The starting design was a 121-residue nanobody, set against a cyclic nucleotide-binding domain-containing protein from Alphaproteobacteria.

Target sequence: MKLPLPVDQFIRHQPRLVISQGLPVISAGIATDQAYYLMSGKAKDISASRVKKAFDAGDMISFVAFLALDSYATDVIAKTRCEVLAIPRHVIEDQWGSEDIASWVFACSMASDVVKKQNPTMVDYVK

Starting nanobody: QVQLQESGGGLVQPGGSLRLSCAASGRISSTYIMSWFRQAPGKEREFVATARWSTDNTFYADSVQGRFTVSRDNAKNTVYLQMNSLKPEDTAVYYCAIHDIRNPSEEYLYWGQGTQVTVSS

Folding the sequences together gives this model.
Amino acid sequence: MKLPLPVDQFIRHQPRLVISQGLPVISAGIATDQAYYLMSGKAKDISASRVKKAFDAGDMISFVAFLALDSYATDVIAKTRCEVLAIPRHVIEDQWGSEDIASWVFACSMASDVVKKQNPTMVDYVK
Amino acid sequence: QVQLQESGGGLVQPGGSLRLSCAASGRISSTYIMSWFRQAPGKEREFVATARWSTDNTFYADSVQGRFTVSRDNAKNTVYLQMNSLKPEDTAVYYCAIHDIRNPSEEYLYWGQGTQVTVSS
Repeated sequence: MKLPLPVDQFIRHQPRLVISQGLPVISAGIATDQAYYLMSGKAKDISASRVKKAFDAGDMISFVAFLALDSYATDVIAKTRCEVLAIPRHVIEDQWGSEDIASWVFACSMASDVVKKQNPTMVDYVK
Repeated sequence: QVQLQESGGGLVQPGGSLRLSCAASGRISSTYIMSWFRQAPGKEREFVATARWSTDNTFYADSVQGRFTVSRDNAKNTVYLQMNSLKPEDTAVYYCAIHDIRNPSEEYLYWGQGTQVTVSS
């Protein structure tokens, strides 16, 4: 899922992480306190799901889970060496929510619906 | 504190198979990720495969996908790398390493000493 806001307004203030091949970008059970933007490299969701879960530069990694859940539900592994931005939740909320609260509420609602349809057993864990 | 010891390396002909073992001593956590790496003479260390200790989730380098399989025996605190259809380019020292997903450092915490695999006719 591509970032709906200009990436440039986040780059100068966000830490950049280098993640070696084979290490997790996102681990199941970790709180959705940060969103992850893939600046370079390739990453892959290695859950048992058969749905395509590959990520390339320019992608927000598992952003539907970030919007819908309190904790990430799957492991995403660096397929190659990756550089990612770790963007705190409040930065996303302040930028998006303050500029267009209706769009933000809609995006969160859509993410919740996606999670519920794909994972019916997760209904009680959706925000 | 964890110590890792690889074993099972050796000389094998192309097309052959080997099973490497990585025995862990010490406390193993469900948050550990175990990875296999290899290093051929004069080359940089390269990633081979990874598995999360608490799940069946695995990931393989493209060069070994379909030929290598990771498995584990939790009772023995041992992880295995089954290597099938071996090629001369698989010749390397093979290492196992552990990372903890709770560790903010993005480096592997523990490394084994390595085991030599040689594929030659």

With each chain numbered sequentially, the binder's CDR2 lay against the target's Ile46, Asp75 and Ile77, while CDR1, CDR3 and framework Phe47 met the target loop from Gln21 to Ser27. All structures and binding effects here were computed, not measured. Each candidate carried mutations in the incumbent, the best binder so far, and was compared with it.

The first candidate changed arginine 52 to methionine, isoleucine 101 to arginine and glutamate 106 to valine. Arg52 had formed a salt bridge with the target's Asp75, Ile101 touched its Ser27, and Glu106 grazed its Val18 region. Predicted affinity increased, and all three mutations were kept. Met52 lay against the target's Pro24 and Asp75, Arg101 still met Ser27, and Val106 found no lasting partner. Binder Thr55 gained a hydrogen bond to Asp75, perhaps offsetting the lost bridge.

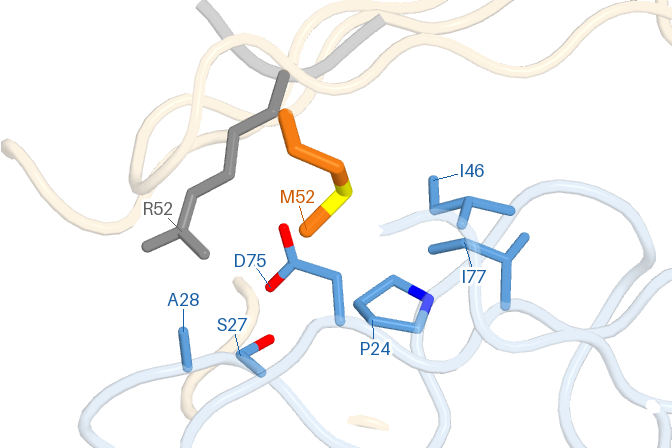
Arginine 52 to methionine near the target's Pro24 and Asp75, with the old side chain gray, the new one orange and target residues blue. The close-ups each come from a single predicted structure, whose polar contacts are dashed; the text follows the consensus of the predictions, so the two can differ.

Next came asparagine 57 to leucine and phenylalanine 59 to tyrosine. Asn57 had hydrogen-bonded to the target's Asp75, and Phe59 covered its Gly22, Ile46, Ile77 and Lys79. The pair increased predicted affinity and entered the incumbent. In a shifted pose, Leu57 rested against Asp75, Tyr59 kept those partners except Gly22, and binder Val106 reached the target's Ile19. Broader nonpolar contact may have outweighed lost hydrogen bonds.

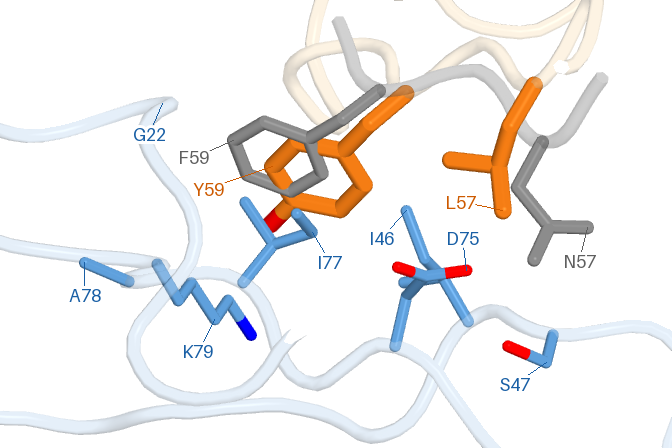
Phenylalanine 59 to tyrosine and asparagine 57 to leucine, near the target's Ile46, Asp75 and Ile77.

Methionine 52 to histidine was then paired with tyrosine 59 to alanine. Met52 only brushed the target's Asp75, whereas Tyr59 covered its Ile46, Ile77 and Lys79. Predicted affinity decreased sharply, and no reliable complex emerged. Stripping the ring from that hydrophobic patch was a plausible cause, though histidine may have contributed.

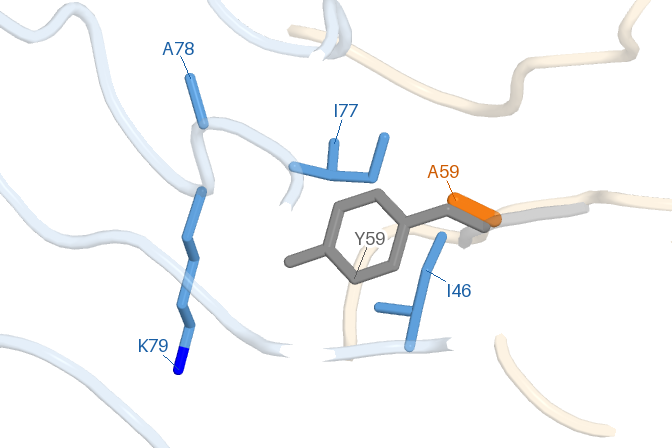
Tyrosine 59 to alanine, laid onto the earlier pose beside the target's Ile46, Ile77 and Lys79.

The fourth candidate took threonine 50 to histidine and tyrosine 108 to phenylalanine. Thr50 had hydrogen-bonded to the backbone of the target's Gly22, and Tyr108 to that of Gln21 while touching Ser20 and Leu23. The result was a decrease in predicted affinity. The binder shifted, and His50 kept its backbone bond, but Phe108 disengaged, suggesting that the tyrosine hydroxyl had helped anchor the ring.

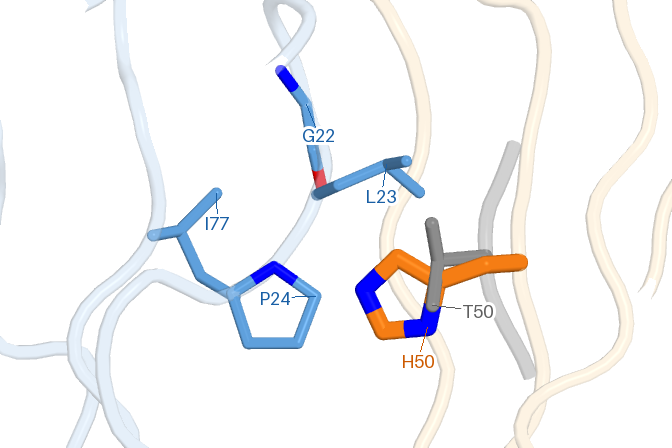
Threonine 50 to histidine near the target's Gly22 and Leu23, with the old binder laid onto the new pose.

Isoleucine 33 to leucine, glutamate 107 to glycine and tyrosine 108 to isoleucine followed. Ile33 had touched the target's Leu23 and Pro24, Glu107 skimmed its Ser20 and Leu23, and Tyr108 held its Gln21 backbone. Predicted affinity decreased. In the altered pose, Leu33 retained only Pro24, Ile108 only Leu23, and Gly107 nothing steady. Losing the tyrosine's hydrogen bond was again a possible cost.

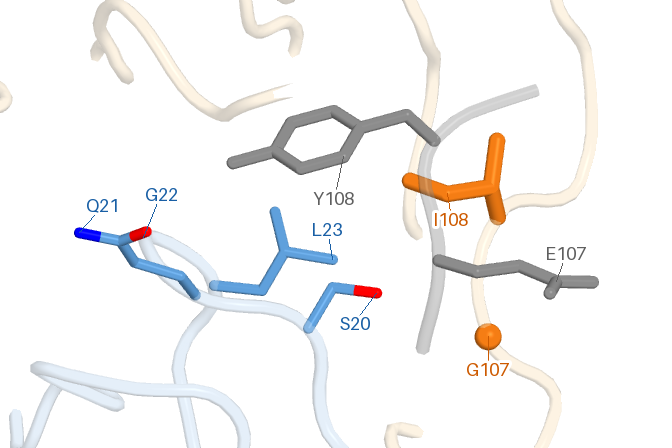
Tyrosine 108 to isoleucine and glutamate 107 to glycine, near the target's Ser20, Gln21 and Leu23.

Another candidate restored two starting residues: tyrosine 59 to phenylalanine and valine 106 to glutamate. Tyr59 lay on the target's Ile46, Ile77 and Lys79, while Val106 met its Ile19 and Leu23 and made backbone hydrogen bonds with Ser20. Together the reversions decreased predicted affinity. Phe59 traded Ile46 for the target's Lys44, and Glu106 touched Val18 and Ile19 but lost the backbone-to-backbone bond. Either loss could have been responsible.

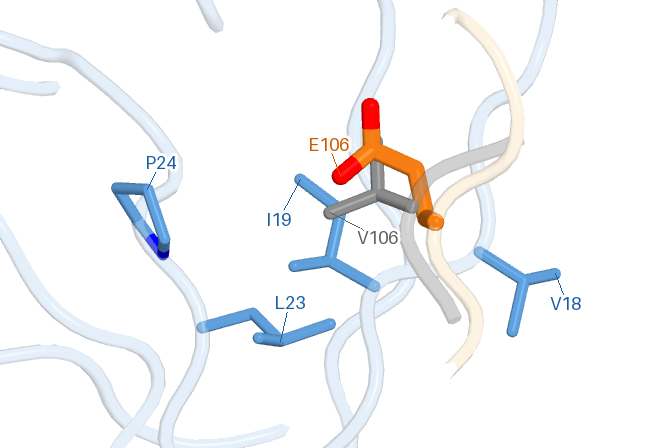
Valine 106 to glutamate, near the target's Val18, Ile19 and Leu23.

Within CDR3, valine 106 to isoleucine accompanied glutamate 107 to tyrosine and tyrosine 108 to threonine. The old residues lined the target's Ile19 to Leu23, with hydrogen bonds from Val106 and Tyr108. Affinity was predicted to decrease. The pose moved, leaving Ile106 against the target's Val18 and the other two without stable partners. Losing those hydrogen bonds probably hurt.

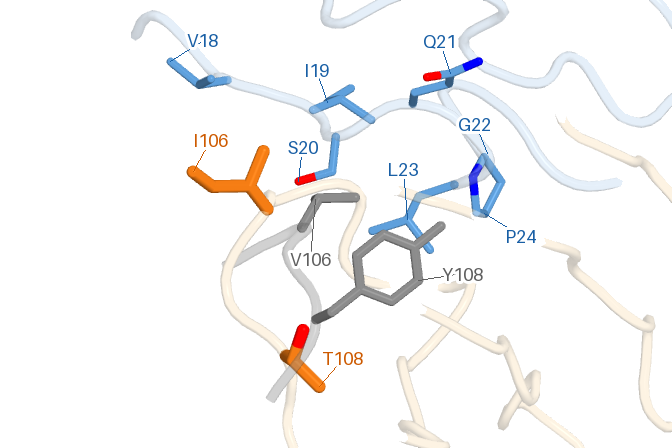
Valine 106 to isoleucine and tyrosine 108 to threonine, along the target's Val18 to Pro24.

The eighth candidate combined isoleucine 33 to glutamate with valine 106 to glutamate. Ile33 had rested on the target's Leu23 and Pro24, and Val106 beside its Ile19, Ser20 and Leu23. Predicted affinity increased, giving a new incumbent. The binder resettled, and Glu33 made only glancing contact. Glu106 now paired backbones with the target's Val18, hydrogen-bonded to Ser20 and formed a salt bridge with Arg81. That network, missing when glutamate was tried before, likely helped, so this residue's value seemed to depend on the pose.

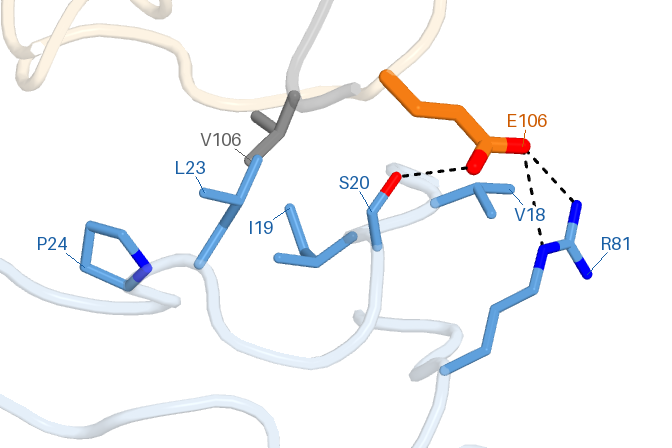
Valine 106 to glutamate, near the target's Val18, Ser20 and Arg81.

Methionine 52 to tyrosine came next, with leucine 109 to phenylalanine. Met52 now touched the target's Ile46, Asp75 and Ile77, and Leu109 its Leu23. A large decrease in predicted affinity followed. Tyr52 gained a hydrogen bond to the target's Gly22 backbone and Phe109 kept Leu23, but binder Ser54 lost its bond to the target's Ala28, and binder His99 left Leu23 and Pro24. The bulkier rings may have displaced their neighbors.

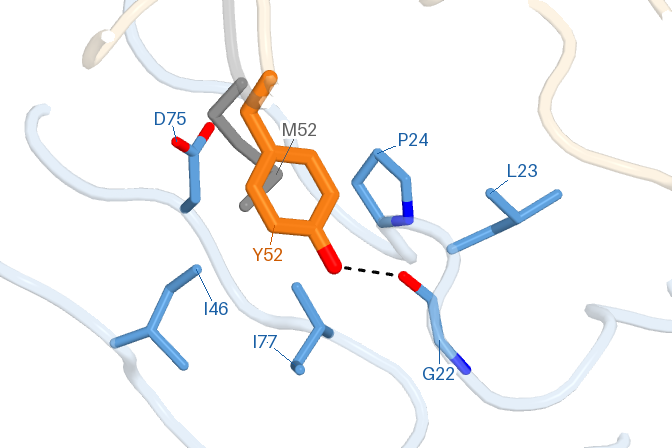
Methionine 52 to tyrosine, near the target's Gly22, Pro24, Ile46 and Ile77.

The tenth candidate changed arginine 101 to phenylalanine and proline 104 to tryptophan. Arg101 had contacted the target's Ser27 and Ile30, and Pro104 its Ile19. Predicted affinity decreased steeply. Yet Phe101 kept both partners, and Trp104 added the target's Pro24, Ser27 and Ile30. The contacts did not explain the result, although proline may have been shaping CDR3.

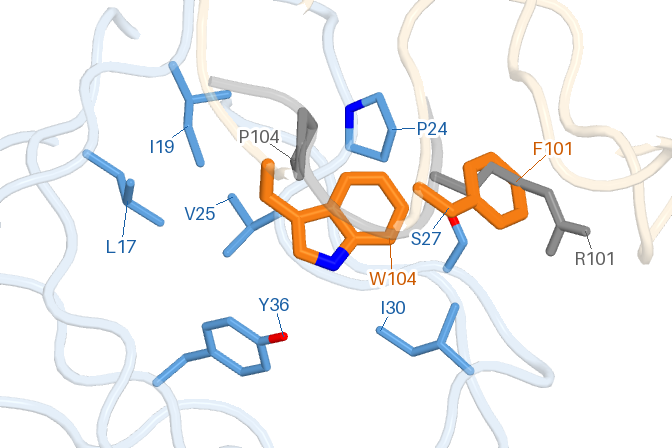
Proline 104 to tryptophan and arginine 101 to phenylalanine, near the target's Ile19, Ser27 and Ile30.

Glutamate 33 to threonine, serine 35 to leucine and arginine 102 to lysine altered residues that merely grazed the target, around its Pro24, Leu23 and Ile30 respectively. Predicted affinity was essentially unchanged, and the incumbent stayed. Thr33 and Lys102 remained peripheral. Leu35 engaged the target's Leu23 as binder Phe37 let go of it, perhaps an even exchange.

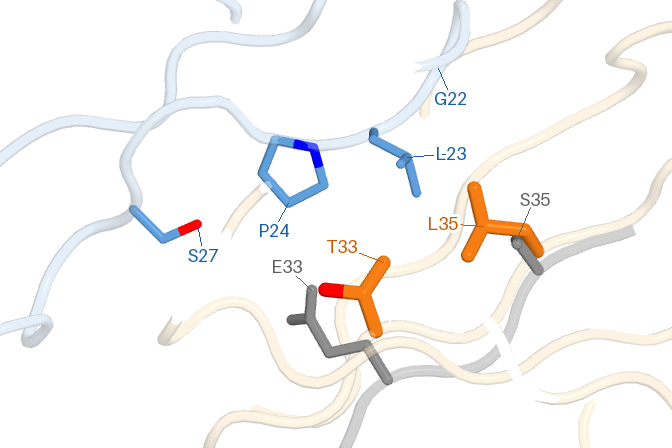
Serine 35 to leucine and glutamate 33 to threonine, near the target's Leu23 and Pro24.

Methionine 52 to aspartate was tested with leucine 57 to tyrosine and glutamate 106 to tyrosine. Met52 and Leu57 shared the target's Ile46, and Glu106 held its Val18, Ser20 and Arg81. Predicted affinity decreased greatly, with no dependable binding geometry. An acid near the target's Asp75 could have been repelled, and tyrosine could not replace the salt bridge, but the causes were inseparable.

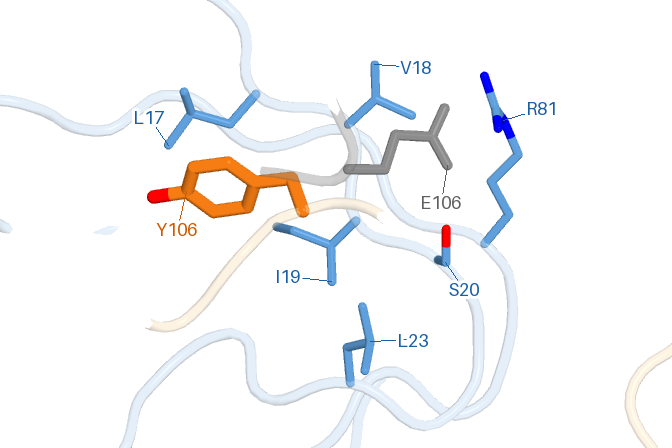
Glutamate 106 to tyrosine, near the target's Val18, Ser20 and Arg81.

In CDR1, glutamate 33 to tryptophan joined serine 35 to asparagine, replacing light contacts with the target's Pro24, Ser27 and Leu23. This brought a large decrease in predicted affinity. Trp33 reached the target's Pro24, Asp75 and Ile77, and Asn35 met Leu23, but binder Ser54 and Thr55 lost their hydrogen bonds to the target's Ala28 and Asp75. The indole may have crowded CDR2.

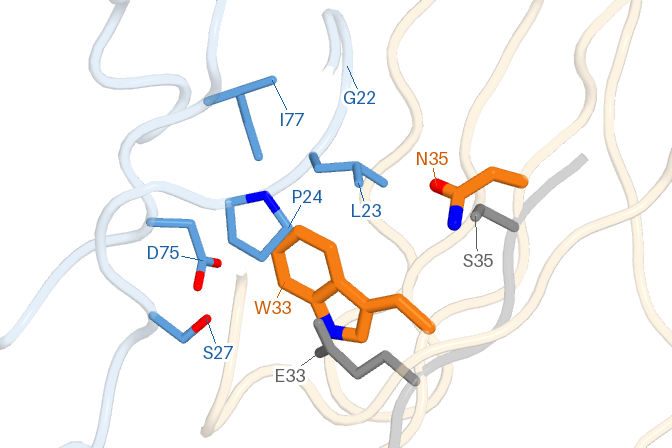
Glutamate 33 to tryptophan and serine 35 to asparagine, near the target's Leu23, Pro24 and Asp75.

The next mutations were glutamate 33 to isoleucine, arginine 101 to valine and arginine 102 to lysine. Glu33 had skimmed the target's Pro24, Arg101 touched its Ser27 and Ile30, and Arg102 brushed Ile30. Predicted affinity increased, and this candidate became the incumbent. Ile33 settled on Pro24, Val101 kept both partners, and Lys102 and binder Thr31 engaged Ile30. Compact hydrophobic side chains probably suited this nonpolar surface, though no mutation was tested alone.

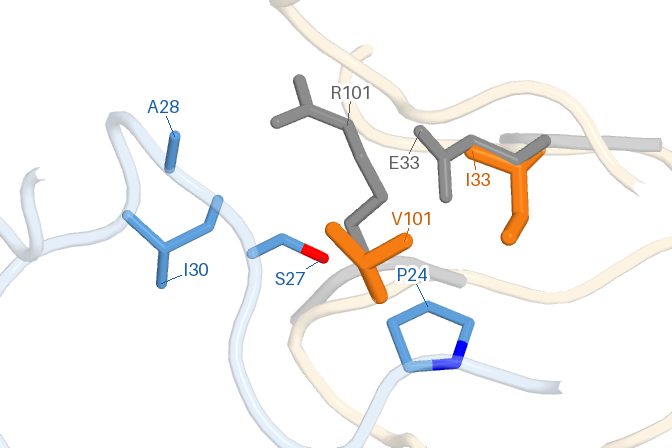
Arginine 101 to valine and glutamate 33 to isoleucine, near the target's Pro24, Ser27 and Ile30.

Serine 35 to leucine was then combined with tyrosine 59 to isoleucine. Ser35 sat at the fringe of the target's Leu23, and Tyr59 covered its Gly22, Ile46 and Ile77. Predicted affinity decreased markedly. Ile59 lost Gly22, and Leu35 met Leu23 while binder Phe37, Phe47 and Thr50 all released it. Since Leu35 had appeared in a neutral candidate, the missing ring was the likelier cause.

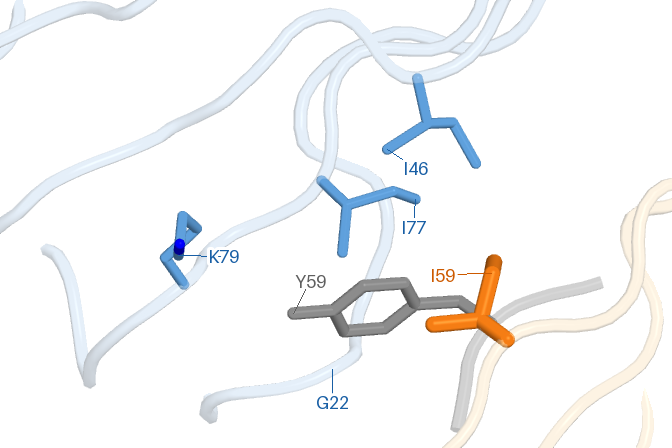
Tyrosine 59 to isoleucine, near the target's Gly22, Ile46 and Ile77.

Tryptophan 53 to isoleucine, tyrosine 59 to arginine and valine 101 to methionine made up another candidate. Trp53 had covered the target's Gly29 and Ile30, Tyr59 its Gly22, Ile46 and Ile77, and Val101 its Ser27 and Ile30. The decrease in predicted affinity was large. Met101 broadened its contacts, but Ile53 disengaged, and Arg59 left the hydrophobic patch for a salt bridge with the target's Asp75. That bridge apparently could not repay the loss of two aromatic rings.

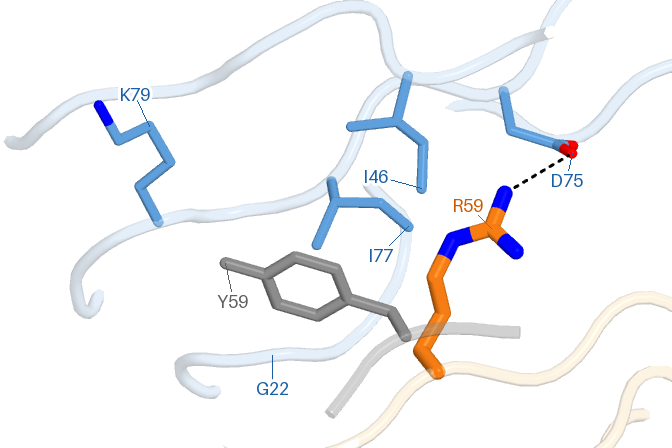
Tyrosine 59 to arginine, near the target's Ile46, Asp75 and Ile77.

The best design was therefore the fourteenth candidate, with a confidently modelled interface and far higher predicted affinity than the start. It retained arginine 52 to methionine, asparagine 57 to leucine, phenylalanine 59 to tyrosine, isoleucine 101 to valine and arginine 102 to lysine.

Final nanobody: QVQLQESGGGLVQPGGSLRLSCAASGRISSTYIMSWFRQAPGKEREFVATAMWSTDLTYYADSVQGRFTVSRDNAKNTVYLQMNSLKPEDTAVYYCAIHDVKNPSEEYLYWGQGTQVTVSS

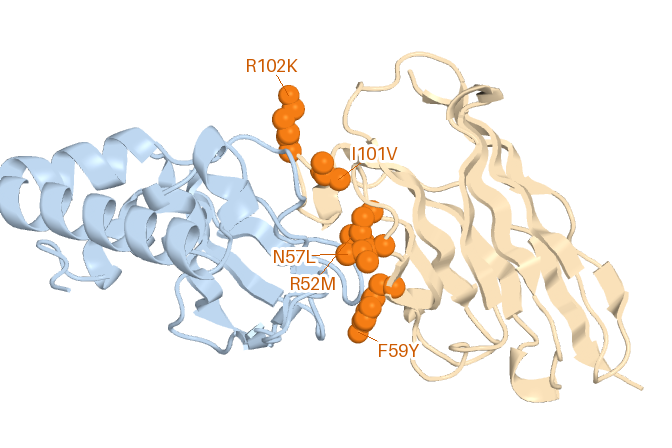
The final complex, with the target pale blue, the binder pale orange and side chains that differ from the start as orange spheres.

For this target, the predictions favored broad nonpolar coverage held by well-placed polar bonds. The target's Ile46 and Ile77 suited an aromatic ring at binder position 59, preferably tyrosine, beside flexible Met52 and aliphatic Leu57. Its Leu23 and Pro24 suited the binder's Phe37, Phe47, Leu109 and a modest hydrophobe at 33, while its Ile30 suited Trp53, Val101 and Lys102. The polar anchors were binder Ser54 to the target's Ala28 backbone, binder Thr55 to its Asp75, and binder Glu106 to its Val18, Ser20 and Arg81.

With the caution that mutations always came in groups, the predictions argued against removing the ring at binder position 59, replacing Tyr108 where it held the target's backbone, placing an acid at 52, or putting bulky rings at 33, 52 or 104. Extra contacts often brought no predicted gain, especially when existing hydrogen bonds were lost.